Mutational analysis of a nanobody against an LprI family lysozyme inhibitor

Target, a lysozyme inhibitor LprI family protein from Enterobacteriaceae (possibly a single domain): MRVMMMLLMLFSDLSYATDLECNKVQSSDQVYLCSKQSLEASDKKLNQEYRELLKSVSVQYSSHERLKDEFIKKIKISQRSWIDFRDKNCEVLSYQIDVGTHAYETSINLCKDKMTQERSKELGLILN

Starting binder, a nanobody (VHH): EVQLVESGGGLVQAGGSLRLSCVASGISFFLLAMAWYRQPPGNERDWVATIMGSSLYYADSVKGRFTVSRDNAKNTLYLQMNSLEPEDTATYYCWDVIRKIWGQGTLVTVSS

Co-folded model of the target and the binder:
């Protein structure tokens, strides 16, 4: 019991410290850290939107097996193509920043984060 | 290579408004992480606001009065300053947080 309580408190403290560090972003080190966290959050949201979309297609097309399978296939192909485009587009837009620097990683993270947030909205509109 | 040029400063009465611009050149695309700083006469530079992607952060002294925005097509960062007070008198600088480049500054004077 005592070991589990200490582990839970440590986890909670780390979460609070991370959240507080991104409350007022001023320095390049904060921007680097918080850009990484922001991309991780938007990737997670995109994966959730994608899974929800596939579930919704399966439900709405449950009586139309061939249309369901074709729609899911097109969505999967579209998403793979989009991921490849996002990654390459962000490399182009970050090209003038030296690779292997925190500045480069920050530029990549923020570029991907923006595109990923926009894609999540697009996926949410497909069955409207 | 990369240059930041601020403009829009001037003399304004207390309670008035100004919009500052920071135009970036030598960048082939948009401004991902930028900040505004200000240097009051005889003092050090103070942080005013940051834009990081779509997230906005403000110093407590300007929150609710100042708004940062960005027009990526024009490579321009804006600072809308409302309800100005004499304490807002300073030279205002834009700062590229990623590239660590300062602009030249634009003077804002708020008279009582």
């Amino acid at each position: 019991m005592r070991v589990m309580m200490m582990l839970l408190m440590l986890f909670s403290d780390l979460s609070y410290a991370t959240d507080l560090e991104c409350n007022k972003v001023q320095s390049s080190d904060q921007v680097y850290l918080c850009s990484k966290q922001s991309l991780e959050a938007s990737d997670k949201k995109l994966n959730q939107e994608y899974r929800e979309l596939l579930k919704s297609v399966s439900v709405q097309y449950s009586s139309h097996e061939r249309l369901k399978d074709e729609f899911i296939k097109k969505i999967k192909i579209s998403q793979r193509s989009w991921i490849d485009f996002r990654d390459k587009n962000c490399e182009v837009l970050s090209y003038q920043i030296d690779v292997g620097t925190h500045a480069y990683e920050t530029s990549i993270n923020l570029c991907k984060d923006k595109m990923t947030q926009e894609r999540s909205k697009e996926l949410g509109l497909i069955l409207n | 290579e990369v240059q930041l040029v601020e403009s829009g400063g001037g003399l304004v009465q207390a309670g008035g408004s100004l919009r500052l611009s920071c135009v970036a050149s030598g960048i082939s695309f948009f401004l991902l992480a930028m900040a505004w700083y200000r240097q009051p006469p005889g003092n050090e530079r103070d942080w005013v606001a940051t834009i990081m992607g779509s997230s906005l952060y403000y110093a407590d002294s300007v929150k609710g009065r100042f708004t940062v925005s960005r027009d990526n097509a024009k490579n321009t960062l804006y600072l809308q300053m409302n309800s100005l007070e004499p304490e807002d008198t300073a030279t205002y600088y834009c700062w590229d947080v990623i590239r660590k480049i300062w602009g030249q500054g634009t003077l804002v004077t708020v008279s009582s």

The site comprised a target loop around Asn23–Gln26, a helical surface bearing Ser28, Val31, Cys34 and Ser35, and a stretch from Leu93 to Leu110. In the starting model, binder Trp47, Thr50, Tyr57 and Asp60 met the loop, while binder Met52 and Val97 lay against the helical surface. Binder Ile98 and CDR1, the first of the three antigen-binding loops, reached the remaining stretch. Residues are numbered sequentially along each chain, not by an antibody convention.

All structures and binding effects reported here were computed, not measured. Each design was made from the running best and compared with it.

1. Predicted affinity after Val97→Tyr, in CDR3, stood above that of the starting binder. Valine had rested against target Ser28 and Val31; tyrosine kept both and also reached Gln26 and Ser27. The larger side chain probably covered more of the junction between the target's loop and helix. This design became the running best.

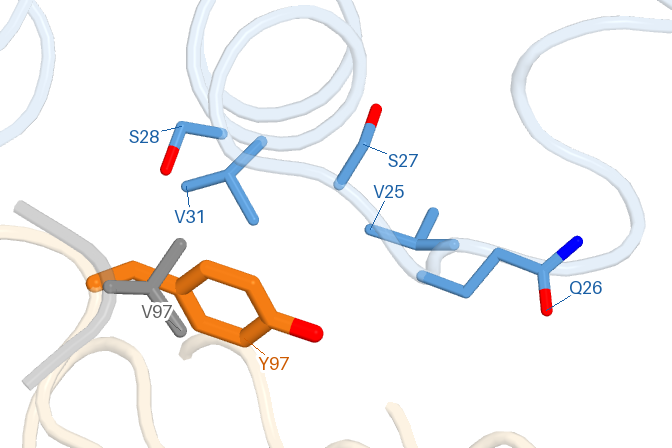
Val97→Tyr, with the old side chain in gray, the new one in orange, and target Val25, Gln26, Ser27, Ser28 and Val31 in blue. Here and below, any dashes link polar atoms that lie close in one sampled model; only those that persist from model to model count as bonds in the text.

2. With Leu31→Ser, in CDR1, the binder was predicted to hold the target about as tightly. Neither side chain made a lasting contact, which may explain why a small polar residue could replace a hydrophobic one. Binder Tyr97 lost its contact with target Gln26 at no evident cost. The mutation was not kept.

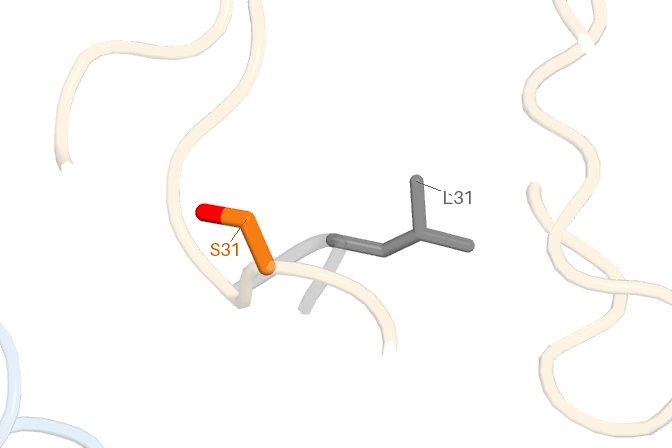
Leu31→Ser, with no target residue near enough to be drawn.

3. Phe30→Gly/Ile98→Met was predicted to strengthen binding. In the running best, CDR1 Phe30 had no stable target contact, and glycine made none. In CDR3, the flexible methionine kept isoleucine's contacts with target Thr106 and Ser107 and exchanged Ile97 for Ala103. CDR1 contacts also changed: binder Phe29 met target Ile97, binder Ala33 met target Val31, and binder Leu32 moved from target Leu110 to Ser107. A better-fitting methionine or a more pliable CDR1 could have been responsible, but the two were not separated. Both mutations entered the running best.

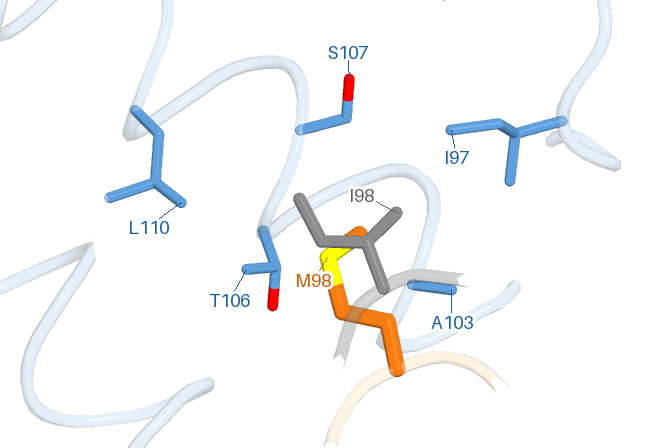
Ile98→Met beside target Ile97, Ala103, Thr106, Ser107 and Leu110.

4. Computed affinity after Tyr57→Gln/Trp95→Phe stood roughly level with that of the running best. In CDR2, Tyr57 had lain along target Asn23, Lys24 and Val25. Glutamine still lay against Asn23 and Val25 and formed hydrogen bonds to the backbone of Cys22, Lys24 and Val25, perhaps compensating for the missing ring. Either aromatic residue at CDR3 position 95 only grazed target Ser28. Nearby contacts were both gained and lost, and neither mutation was retained.

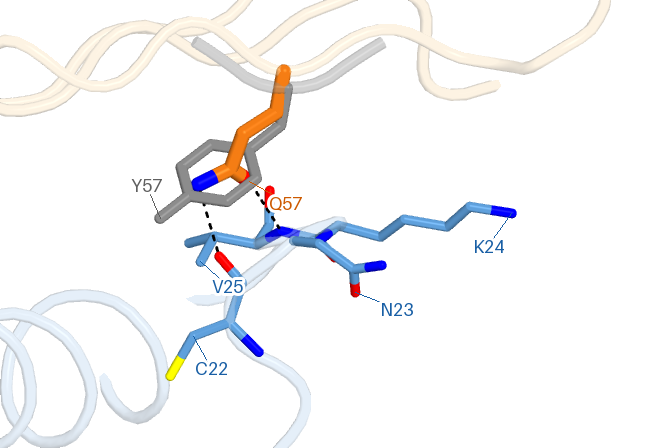
Tyr57→Gln beside target Cys22, Asn23, Lys24 and Val25.

5. With Met52→Ala, in CDR2, the modelled binder held the target less tightly. Methionine had spanned target Val31, Cys34, Ser35 and Leu110, whereas alanine scarcely reached Leu110. The short side chain probably left this largely nonpolar patch unfilled. Met52 was kept.

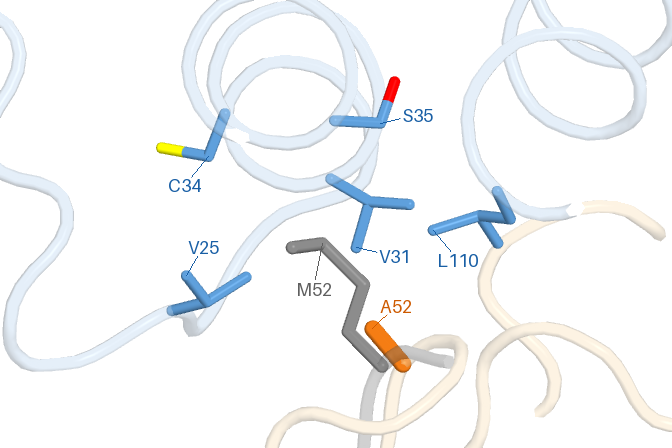
Met52→Ala with target Val25, Val31, Cys34, Ser35 and Leu110.

6. Met98→Val was predicted to weaken binding. Methionine had extended across target Ala103, Thr106 and Ser107, but valine touched only Thr106, suggesting that it was too short to follow the helix. The CDR1 contacts gained in design 3 also disappeared, as binder Phe29 and Leu32 returned to target Leu93 and Leu110, respectively. The running best was unchanged.

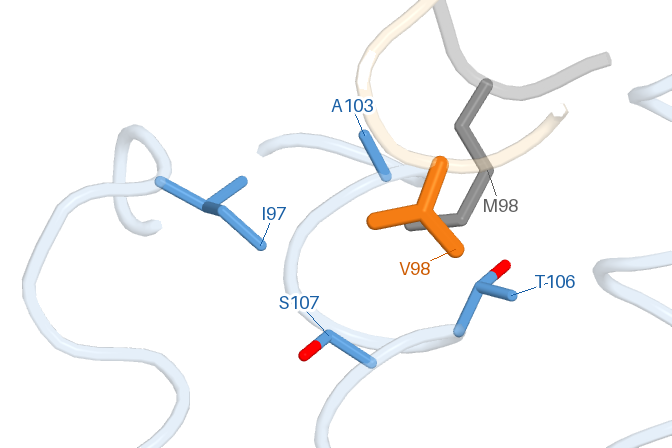
Met98→Val with target Ile97, Ala103, Thr106 and Ser107.

7. Predicted affinity after Tyr57→Phe/Tyr97→Pro fell below that of the running best. There, Tyr97 supplemented its packing with a hydrogen bond to the backbone of target Val25 and another from its own backbone to target Ser28. Proline, which has no hydroxyl or backbone NH, made neither and touched target Val25, Gln26 and Val31. Phe57 met target Cys22 and Asn23 but left Lys24 and Val25. The binder shifted, and its Tyr37 and Thr50 lost their hydrogen bonds to the target loop. Either mutation could have caused the decline, and both were discarded.

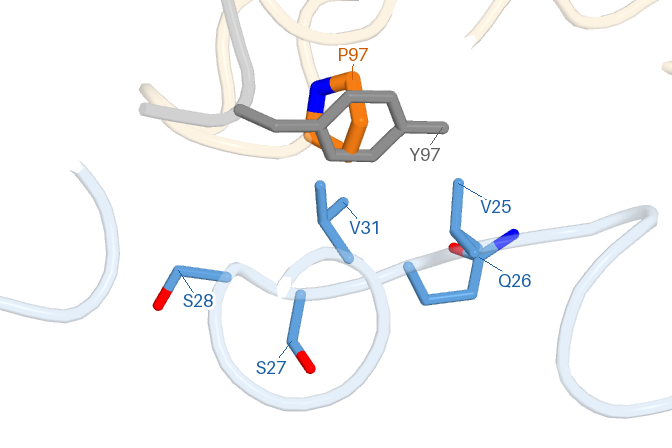
Tyr97→Pro with target Val25, Gln26, Ser27, Ser28 and Val31.

8. With Tyr97→Lys, the binder was expected to bind far less tightly. Lysine preserved the hydrogen bond to the backbone of target Val25 but lost the bond to target Ser28 and all of the tyrosine's packing. The binder changed position, and its framework residues Tyr37 and Trp47 released target Gln26. A flexible, charged chain was apparently a poor substitute for the ring. Tyr97 was retained.

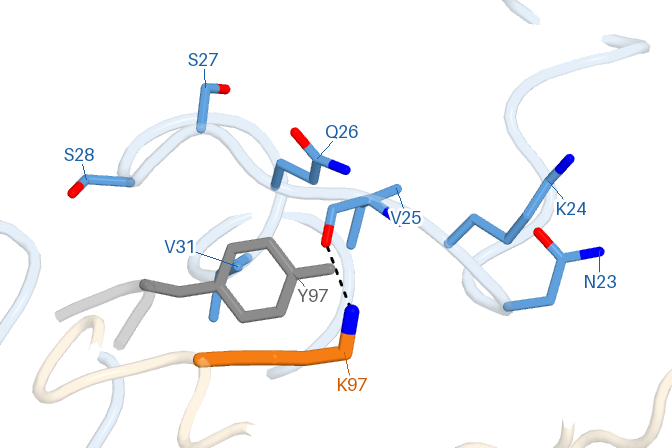
Tyr97→Lys with target Asn23 through Ser28 and Val31.

9. Tyr58→Phe, in CDR2, was predicted to leave binding essentially unchanged. Both rings merely brushed target Lys24, so the hydroxyl probably contributed little to the interface. The mutation was not carried forward.

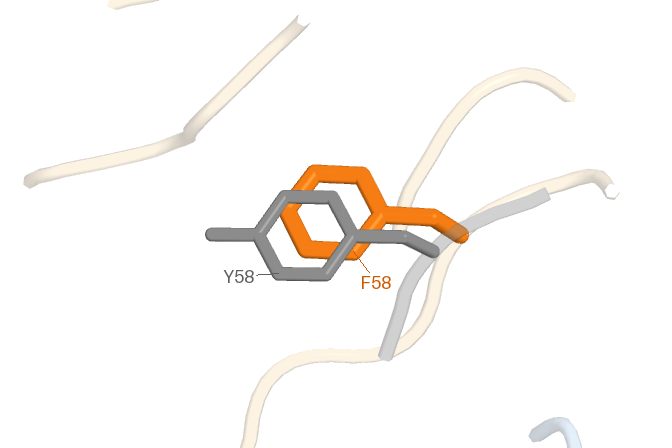
Tyr58→Phe, with no target residue close enough to appear.

10. Modelled affinity after Tyr97→Thr stood below that of the running best. Threonine kept the hydrogen bond from its backbone to target Ser28, but packed only against Val31 and no longer bonded to Val25. Binder Tyr57 also lost target Lys24. A hydroxyl on a short side chain seemed unable to replace the reach and surface of tyrosine, and the design was set aside.

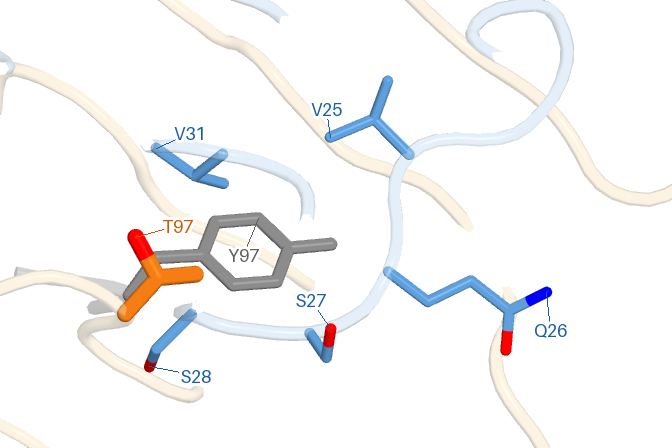
Tyr97→Thr beside target Val25, Gln26, Ser27, Ser28 and Val31.

11. With Met52→Ser/Tyr97→Trp, the binder was predicted to bind far less tightly. It could not be placed reliably on the target, so its new contacts were unknown. Serine may have vacated the patch around target Val31 and Leu110, as alanine had, and tryptophan may have fitted poorly against the loop. Their effects could not be separated, and neither was kept.

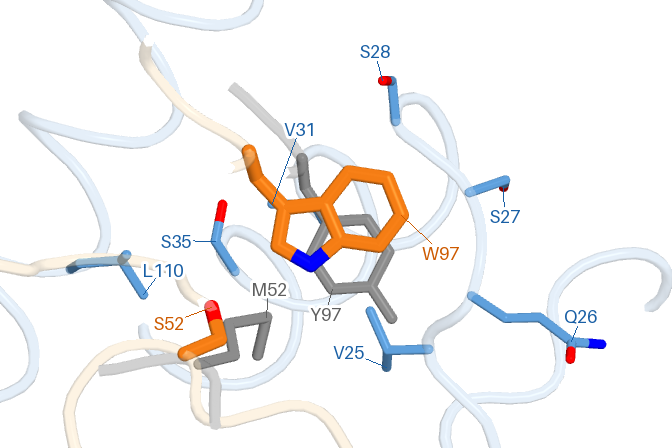
Met52→Ser/Tyr97→Trp with target Val25 through Ser28, Val31, Ser35 and Leu110.

12. Tyr97→Val, a return to the starting residue, was predicted to weaken binding. Valine touched target Ser27, Ser28 and Val31 but lacked tyrosine's hydrogen bonds and its contact with Gln26. Binder Tyr37 also lost its bond to that glutamine's backbone. New contacts from binder Leu31 and Met98 evidently did not compensate. The result agreed with design 1, and tyrosine stayed.

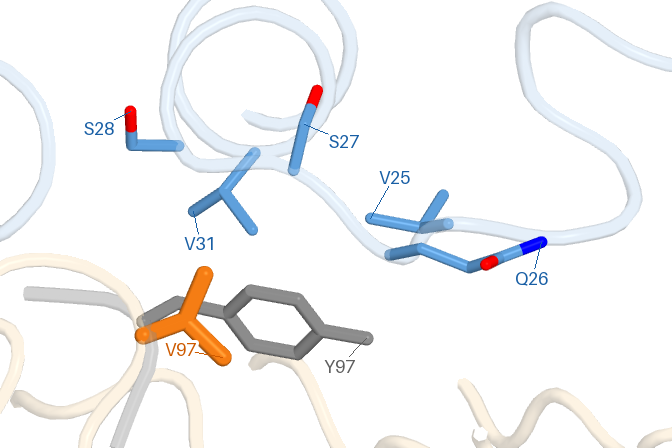
Tyr97→Val beside target Val25, Gln26, Ser27, Ser28 and Val31.

13. Computed affinity after Ser28→Asn, in the binder's CDR1, was about level with that of the running best. Serine had rested on target Gln96, whereas asparagine only skimmed it, suggesting that this contact mattered little. The mutation was not adopted.

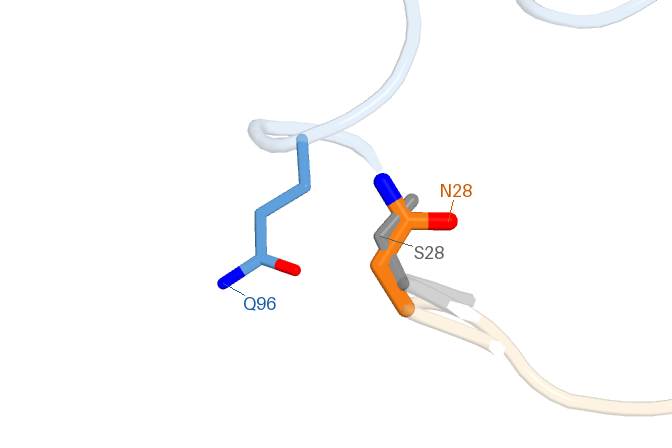
Binder Ser28→Asn beside target Gln96.

14. With Thr50→Ile/Tyr57→Trp, both in CDR2, the binder was expected to hold the target much less tightly. Thr50 had touched target Val25 and bonded to its backbone, while Tyr57 had covered target Asn23 through Val25. No dependable arrangement of the new complex emerged. Isoleucine lacks threonine's hydroxyl, and tryptophan might have crowded the loop, but neither explanation was tested alone. The running best stood.

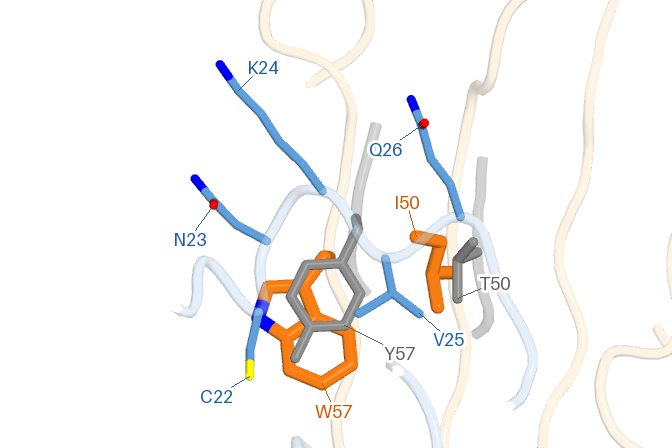
Thr50→Ile/Tyr57→Trp with target Cys22 through Gln26.

15. Phe29→Tyr, in CDR1, was predicted to make little difference to binding. Either ring lay against target Ile97, and the added hydroxyl found no bonding partner on the target. Phenylalanine was retained.

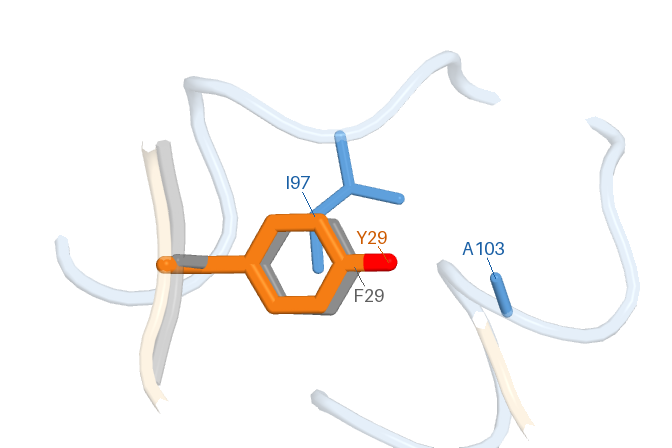
Phe29→Tyr with target Ile97 and Ala103.

16. Predicted affinity after Ser28→Asn/Tyr57→Ser stood below that of the running best. Binder Asn28 again hardly met target Gln96, and its neutral result in design 13 pointed to Ser57 as the likelier cause. Serine bonded to the backbone of target Asn23 and Val25 but packed only against Lys24, while binder Trp47 gained contacts with Val25. Tyrosine and glutamine had both packed against Asn23 and Val25, so hydrogen bonds alone seemed insufficient at position 57. Neither mutation was kept.

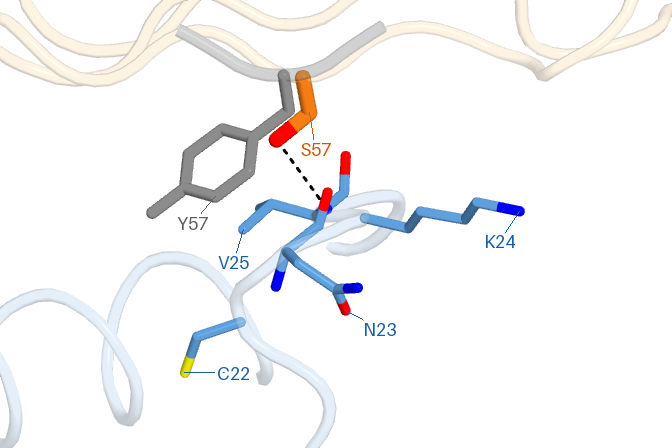
Tyr57→Ser beside target Cys22, Asn23, Lys24 and Val25.

17. With Phe29→Trp/Tyr97→Arg, the binder was computed to bind far less tightly. Phe29 had touched target Ile97, and Tyr97 had bridged the target's loop and helix, but the new complex was too uncertain for contacts to be assigned. The result with lysine made a long, positively charged residue at binder position 97 a plausible cause, although tryptophan may have contributed. Both mutations were discarded.

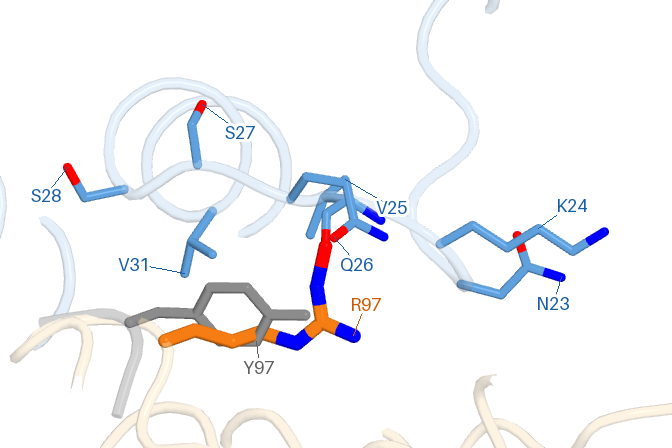
Tyr97→Arg with target Asn23 through Ser28 and Val31.

The best design overall was design 3, carrying Phe30→Gly/Val97→Tyr/Ile98→Met. It was predicted to bind far better than the starting nanobody, and its interface was modelled with confidence.

Its sequence: EVQLVESGGGLVQAGGSLRLSCVASGISFGLLAMAWYRQPPGNERDWVATIMGSSLYYADSVKGRFTVSRDNAKNTLYLQMNSLEPEDTATYYCWDYMRKIWGQGTLVTVSS

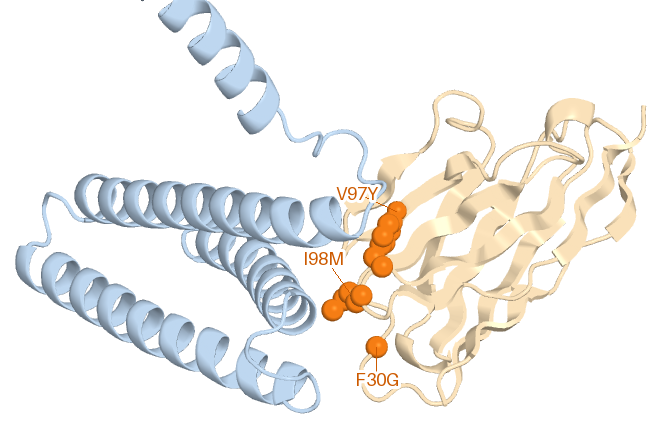
The whole final complex, with the target in pale blue, the binder in pale orange and the side chains that differ from the start as orange spheres.

Taken together, the predictions favored a binder that formed hydrogen bonds to the backbone of the target's Asn23–Gln26 loop while covering the neighboring helices. The clearest preference was for tyrosine at binder position 97, where it combined broad packing with hydrogen bonding. Valine and threonine were worse there and lysine far worse; proline, tryptophan and arginine appeared only in unfavorable double mutants. Binder positions 52 and 98 favored long, flexible, nonpolar side chains: methionine surpassed alanine against target Val31, Cys34, Ser35 and Leu110, and surpassed valine along target Ala103, Thr106 and Ser107.

At binder position 57, the predictions favored a side chain able to lie against both Asn23 and Val25 of the target, as tyrosine did and as glutamine did in a double mutant. Binder Tyr37 and Thr50 supplied further bonds to the loop backbone, Trp47 added packing, and Asp60 formed a salt bridge with target Lys24, although none was mutated alone. Binder positions 28, 29, 31 and 58 tolerated the single mutations tried without benefit, and the contribution of Gly30 remained unresolved. The predictions argued against shortening the side chains at 52, 97 or 98, placing serine at 57 or a positive charge at 97, and combining isoleucine at 50 with tryptophan at 57.